# Fitting a minibinder to an exposed sheet of SpoOM

An exposed β-sheet poses a mixed chemical problem. Its edge offers backbone hydrogen bonds that need a well-aligned partner, while its face sets nonpolar side chains among charged ones, making it hard to cover the first without stripping water from the second. This site on the Staphylococcus SpoOM protein presented both surfaces to a 64-residue minibinder. All structures and binding effects here were computed, not measured.

Target sequence: MGFDNVLTSLGINGMKVFIRLNQREYDLSDTISGCVHLKAGQSDQKVTHIVLTMIEKYPNDDETSDFSYLTHELDRFVIDEAFTIDVGEDKKIDFSFKPESLTFKSLKSHIYLHTHVYIGHGLDEEMEAVIPYRR

Starting binder: GYRFRVYEYDIDDGEEVLMEYKLLNASSLEEAEEDAEEFLEFLREEADDGREVRIVDVEEEEEQ

In the starting model, the binder's second strand paired with the target backbone at Glu128 and Val130, and its helix lay across target Lys16, Phe18 and Arg20. Each trial was compared with the parent sequence, meaning the best design up to that point.

## Trial 1: F4L/F42Q

With F4L/F42Q, the binder was predicted to grip the target worse. Binder Phe4 had rested on target Met127, and Phe42 had covered target Phe18, Arg20, Cys35 and His37. The variant could not be placed reliably. Losing aromatic surface was a plausible cause, though neither mutation was tested alone.

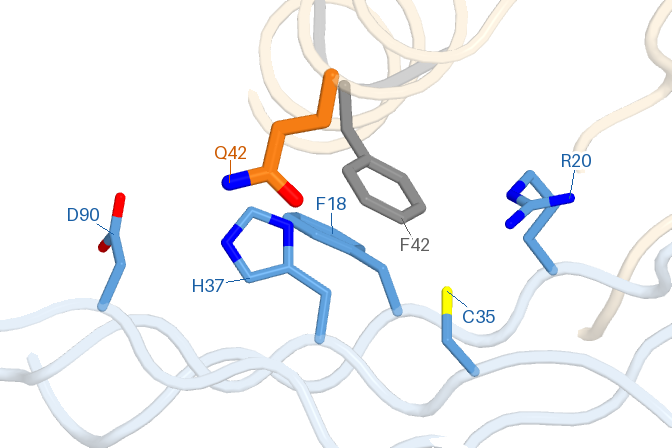
F42Q laid onto the parent pose near target Phe18, Arg20, Cys35 and His37, with the old side chain gray, the new one orange and target residues blue. Only one of the repeated predictions is pictured each time, with dashes for its possible hydrogen bonds; the text follows the consensus of the predictions, so the two can differ.

## Trial 2: I11M/D35K

With I11M/D35K, predicted binding held steady, and the parent sequence stayed. Binder loop position 11 made no lasting contact either way. On the helix, Lys35 still touched target Lys16 but lost Asp35's salt bridge to it. Binder Glu38 took over that pairing, perhaps cushioning the charge reversal.

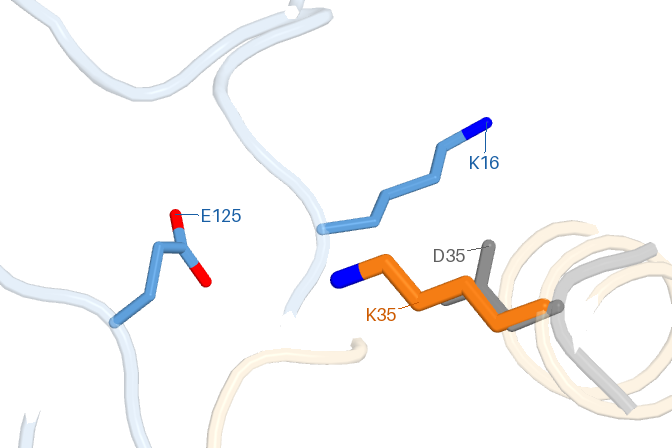
D35K with target Lys16 and Glu125.

## Trial 3: E8T/E46L

In the E8T/E46L variant, modelled recognition of the target was intact but no better, so neither mutation was kept. Binder Glu8 had only grazed target Arg24, and Thr8 made no stable contact. Leu46 stayed against target Arg20 without Glu46's salt bridges to Arg20 and Lys92, suggesting that nonpolar contact could stand in for those ion pairs.

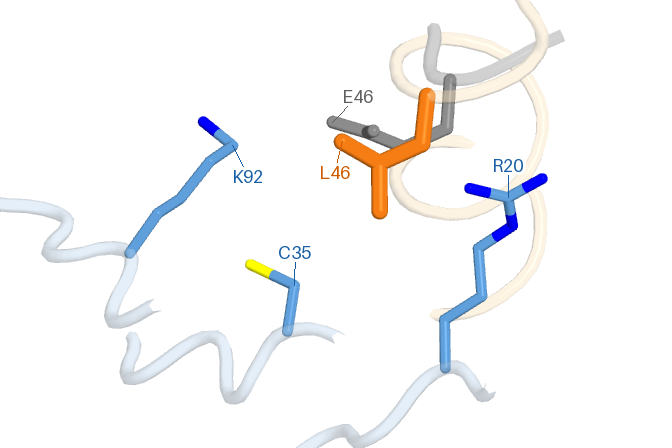
E46L with target Arg20, Cys35 and Lys92.

## Trial 4: E8V/E31K

Compared with the parent sequence, the binder carrying E8V/E31K showed a loss of predicted affinity and had no dependable docking arrangement. Binder Glu31 had formed a salt bridge with target Lys16, so a lysine there may have been repelled. A contribution from Val8 could not be excluded.

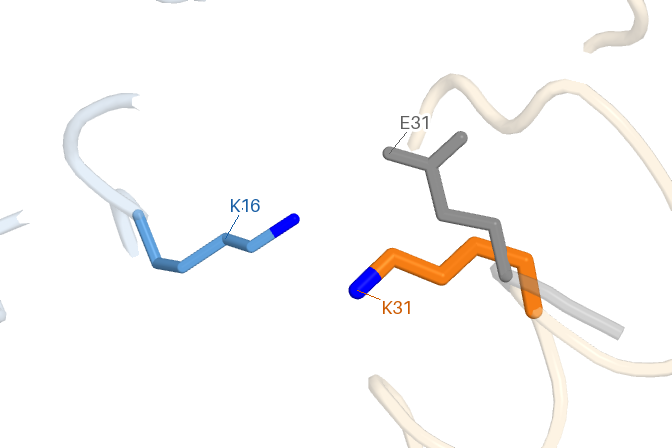
E31K laid onto the parent pose beside target Lys16.

## Trial 5: K22I/F39Q

K22I/F39Q was flagged as tighter than the parent sequence in the prediction, and both mutations were carried forward. Binder Ile22 kept the backbone hydrogen bond to target Glu128 while removing a positive charge near target Lys57. On the helix, Gln39 still lay against target Phe18 and Met127 and added a hydrogen bond to the Ile19 backbone. Reduced repulsion, the new bond or both could have helped.

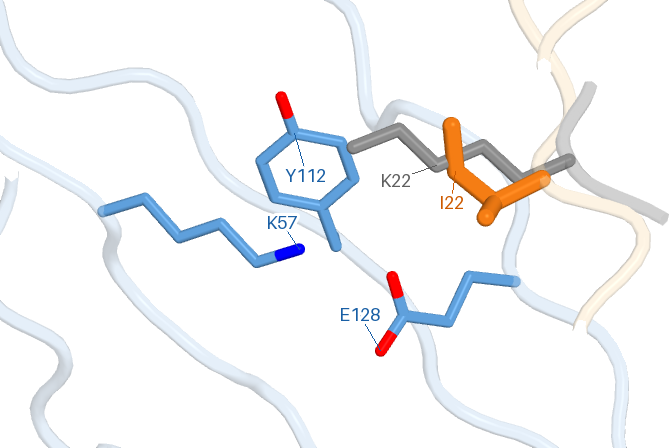
K22I with target Lys57, Tyr112 and Glu128.

## Trial 6: I22L/E31I

The computed effect of I22L/E31I on binding was a large reduction, with no trustworthy pose. Leucine lacks the β-branching that may have suited binder Ile22 to its strand, and Ile31 could not keep the salt bridge to target Lys16. The two costs could not be separated.

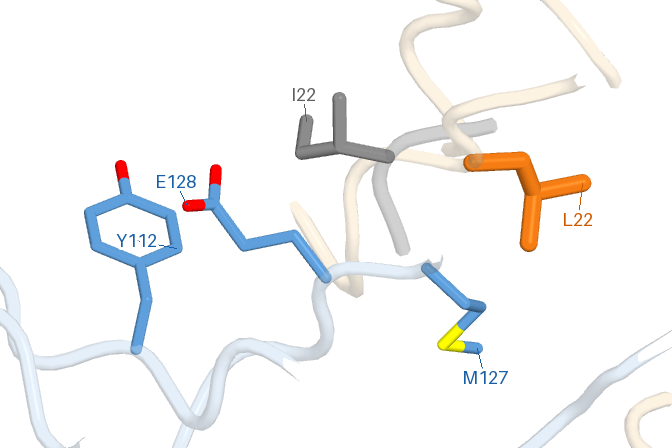
I22L with target Tyr112, Met127 and Glu128.

## Trial 7: E38G/F42L

With E38G/F42L, the binder was predicted to grip the target better, and this became the parent sequence. Binder Gly38 gave up Glu38's salt bridge to target Lys39 and only brushed Phe18. Leu42 reached just Phe18 and His37 of the target patch that phenylalanine had covered. Binder Glu46 regained its bridge to target Lys92 as Glu45 lost one. These mostly shrinking contacts did not explain the gain.

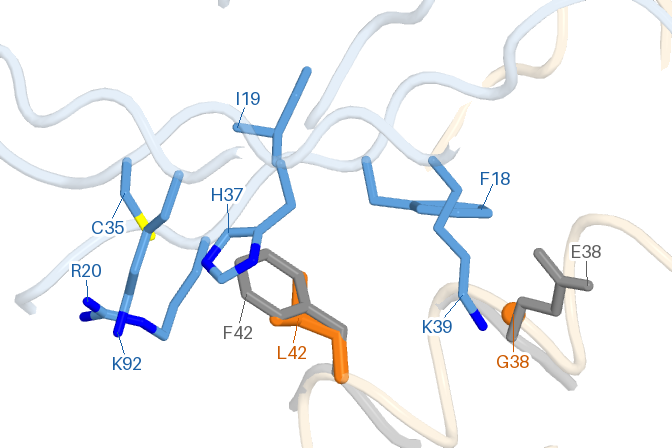
F42L and E38G with target Phe18, Arg20, His37, Lys39 and Lys92.

## Trial 8: I22V

With I22V, predicted binding weakened. Binder Val22 touched target Tyr112 and Glu128 and kept the backbone hydrogen bond, just as Ile22 did in the parent sequence. Both residues are β-branched, so isoleucine's extra carbon may simply have filled the space better.

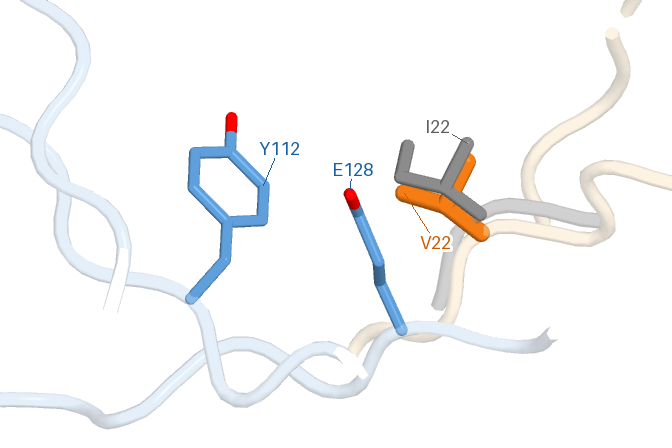
I22V with target Tyr112 and Glu128.

## Trial 9: F4D

In the F4D variant, modelled recognition was far poorer, and no convincing complex emerged. Binder Phe4, on the first strand, had leaned on target Met127. Aspartate would be costly to bury beside that nonpolar side chain, and might also have unsettled the binder's own fold.

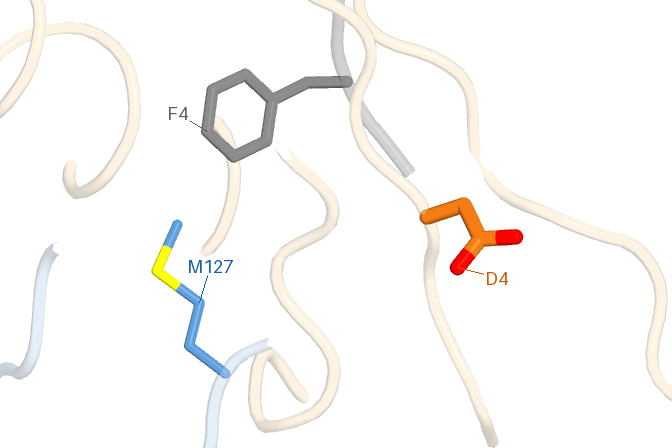
F4D laid onto the parent pose beside target Met127.

## Trial 10: E20V/L24F

Against the parent sequence, E20V/L24F showed a large loss of predicted affinity, and its placement was uncertain. Binder Glu20 had paired with the backbone of target Val130, while Leu24 sat against target His114, Glu126 and Glu128. Valine can make the same backbone bond, so crowding by Phe24 or loss of the glutamate side chain were possible explanations.

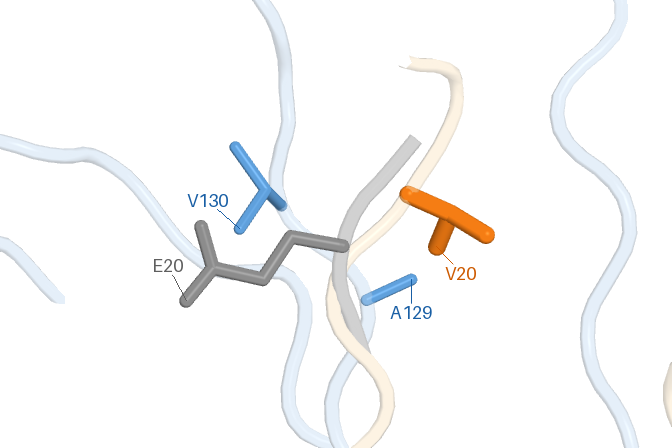
E20V laid onto the parent pose near target Ala129 and Val130.

## Trial 11: L42N/R51T

L42N/R51T was flagged as far looser in the prediction, without a settled pose. Binder Asn42 put a short polar group where leucine had covered target Phe18 and His37. Thr51 removed a binder charge near target Arg24, but any relief from repulsion was evidently outweighed.

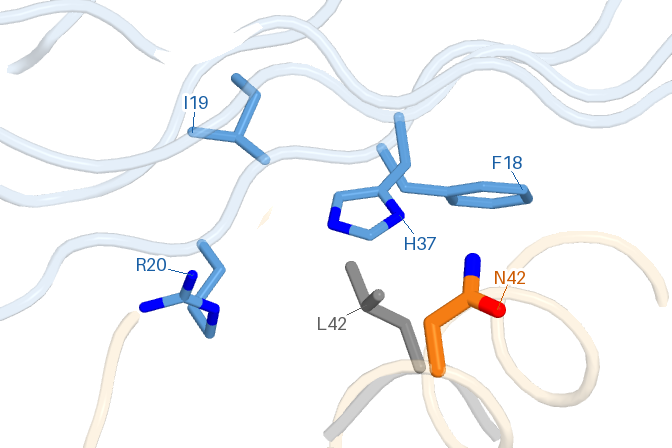
L42N laid onto the parent pose near target Phe18, Ile19, Arg20 and His37.

## Trial 12: Y21F/L42F

The computed effect of Y21F/L42F on binding was an improvement, and both mutations were kept. Binder Phe21 met target Met127 and Ala129 as tyrosine had. The restored Phe42 spread beyond target Phe18 and His37 to Ile19, Arg20, Cys35 and Lys92, and binder Glu45 recovered its Lys92 salt bridge, although Phe4 left target Met127. Broader coverage was an attractive explanation, but removing the tyrosine hydroxyl beside nonpolar residues could also have helped.

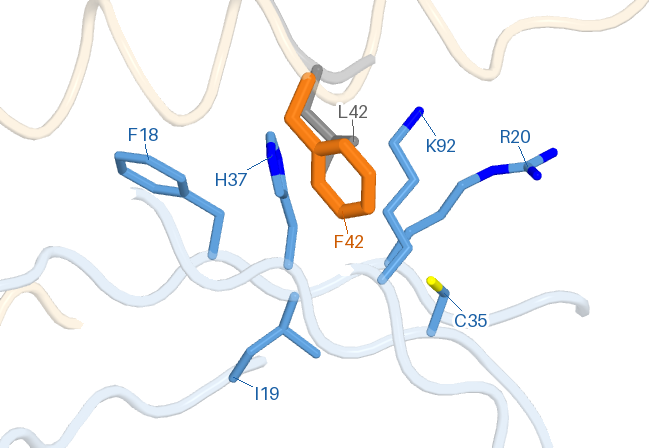
L42F with target Phe18, Ile19, Arg20, Cys35, His37 and Lys92.

## Trial 13: E61V/Q64W

With E61V/Q64W, the binder was predicted to grip the target far worse. Binder position 61 stayed clear of the target, while the terminal Trp64 added target Lys57 and Tyr112 to the Tyr69 contact. Binder Arg3 lost its hydrogen bond to Tyr112, and Asn25 its packing against target Glu125. The bulky ring may have displaced more useful interactions than it supplied.

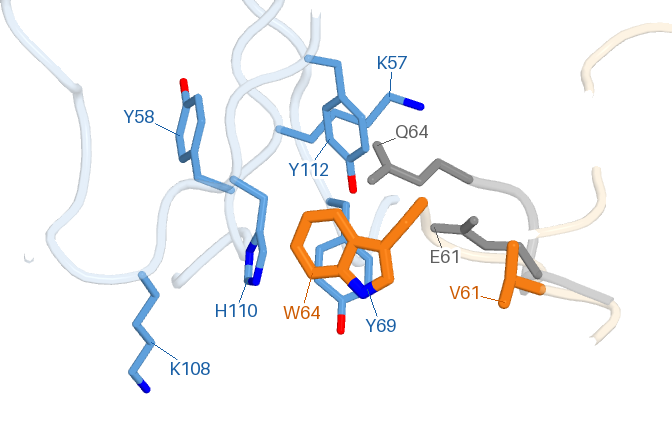
Q64W and E61V, with the old binder laid onto the new pose, near target Lys57, Tyr69 and Tyr112.

## Trial 14: S27R

With S27R, predicted binding improved, and the mutation joined the parent sequence. Binder Ser27, in a loop, had made no lasting contact, and arginine only skimmed target Leu10, Gly11 and Ile12. Such light contact hardly explained the gain. An electrostatic benefit to this very acidic binder was one possibility.

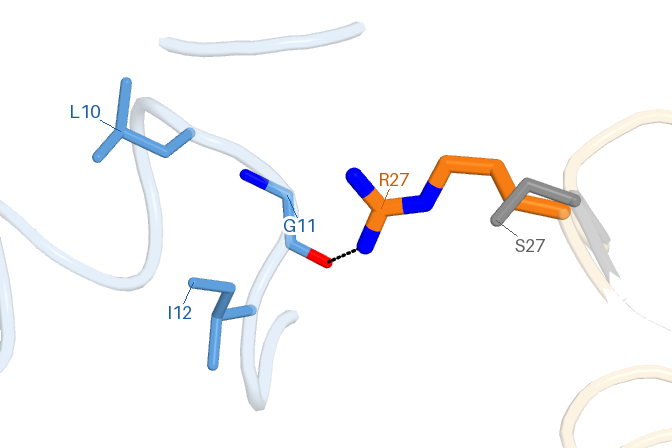
S27R with target Leu10, Gly11 and Ile12.

## Trial 15: E8D/F42G

In the E8D/F42G variant, modelled recognition was far poorer, with no reliable pose. Glycine removed the binder ring covering the target's Phe18 and His37 patch, and may have loosened a helix already carrying Gly38. Binder Glu8 had by now formed a salt bridge with target Arg24, which the shorter aspartate might not have reached.

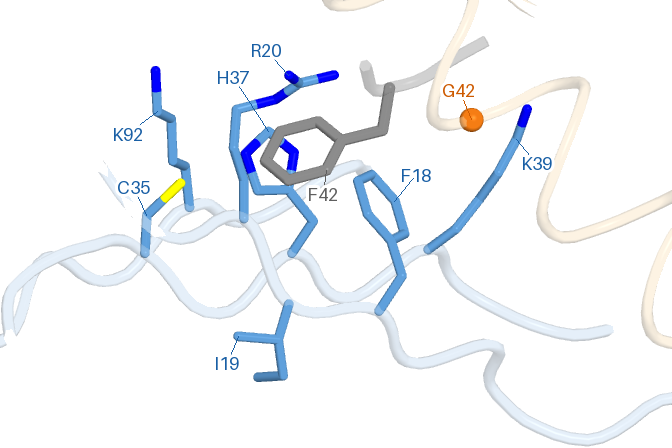
F42G with target Phe18, Arg20, Cys35, His37 and Lys92.

## Trial 16: I22V/R51I

Compared with the parent sequence, I22V/R51I showed a large loss of predicted affinity. Binder Val22 held target Glu128 but lost Tyr112. Position 51, on the binder's third strand, had no stable target contact before or after. Elsewhere, binder Met19 left target Arg24, and renewed contacts with target Met127 and Lys16 did not compensate.

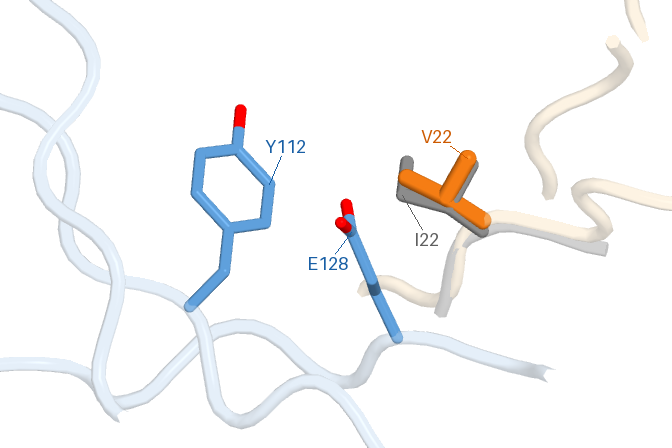
I22V beside target Tyr112 and Glu128.

## Trial 17: R51I

R51I alone was flagged as far looser in the prediction, so it needed no help from Val22 to do harm. Binder Ile51 only grazed target Arg24, while Met19 again lost that residue and Asn25 no longer nestled against target Glu125. Arg51 may have acted indirectly, by organizing nearby binder side chains.

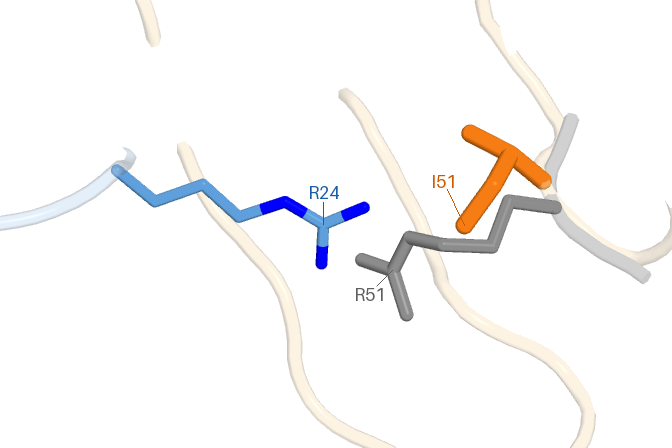
R51I with target Arg24.

## Trial 18: R51I/E62P

The computed effect of R51I/E62P on binding was a reduction, so the parent sequence stayed. Neither binder position held a steady contact, yet Met19 again lost target Arg24, and Gln39 lost target Met127. The penalty was milder than with R51I alone, for reasons the contacts did not reveal.

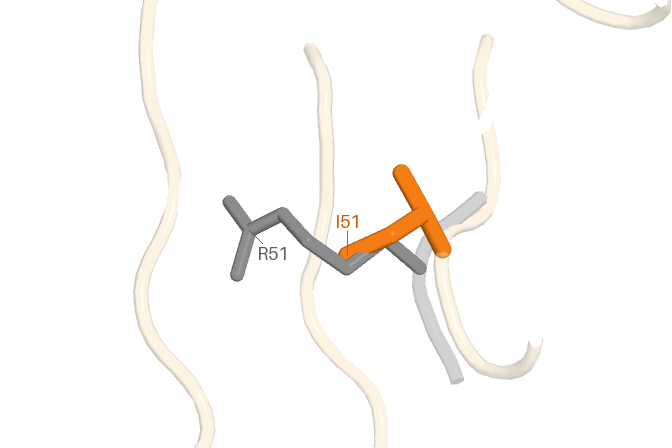
R51I, with no target residue close enough to be drawn.

## The resulting design

The best design came from trial 14. It carried Y21F/K22I/S27R/E38G/F39Q and was predicted to bind far better than the starting binder.

Final binder: GYRFRVYEYDIDDGEEVLMEFILLNARSLEEAEEDAEGQLEFLREEADDGREVRIVDVEEEEEQ

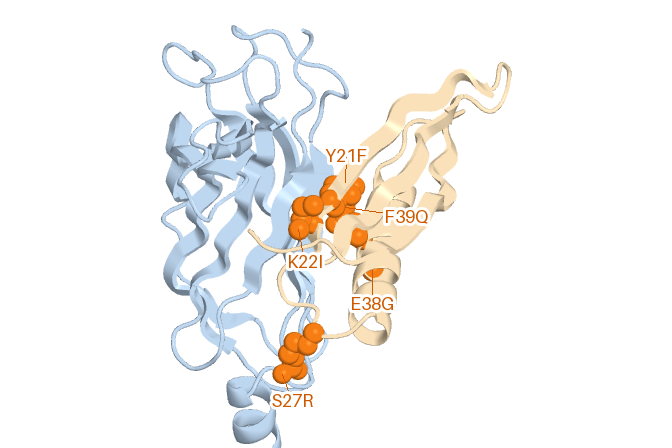
The whole final complex, with the target pale blue, the binder pale orange and side chains that differ from the start as orange spheres.

## What this target wants from a binder

The predictions favored a binder strand paired through positions 20 and 22 with target Val130 and Glu128. Isoleucine suited position 22 better than valine. The best design also had an aromatic residue at 21 over target Met127 and Ala129, with Leu24 and the hydrogen-bonding Asn25 continuing along the target's edge.

On the helix, they favored Phe42 across the target's Phe18 and His37 patch. Leucine was workable there, whereas every variant with glutamine, asparagine or glycine fared worse, each alongside another mutation. Binder Gln39 supplied a hydrogen bond to the target's Ile19 backbone, and position 38 needed no side chain. Acidic binder residues at 8, 35, 45 and 46 met the basic rim formed by target Arg24, Lys16, Lys92 and Arg20, though the bridges from 35 and 46 appeared replaceable.

The predictions also favored arginine at binder positions 27 and 51, despite little direct contact. They argued against aspartate at 4 and isoleucine at 51 and, on the weaker evidence of paired mutations, against replacing Glu31 or adding bulky aromatics at 24 or 64.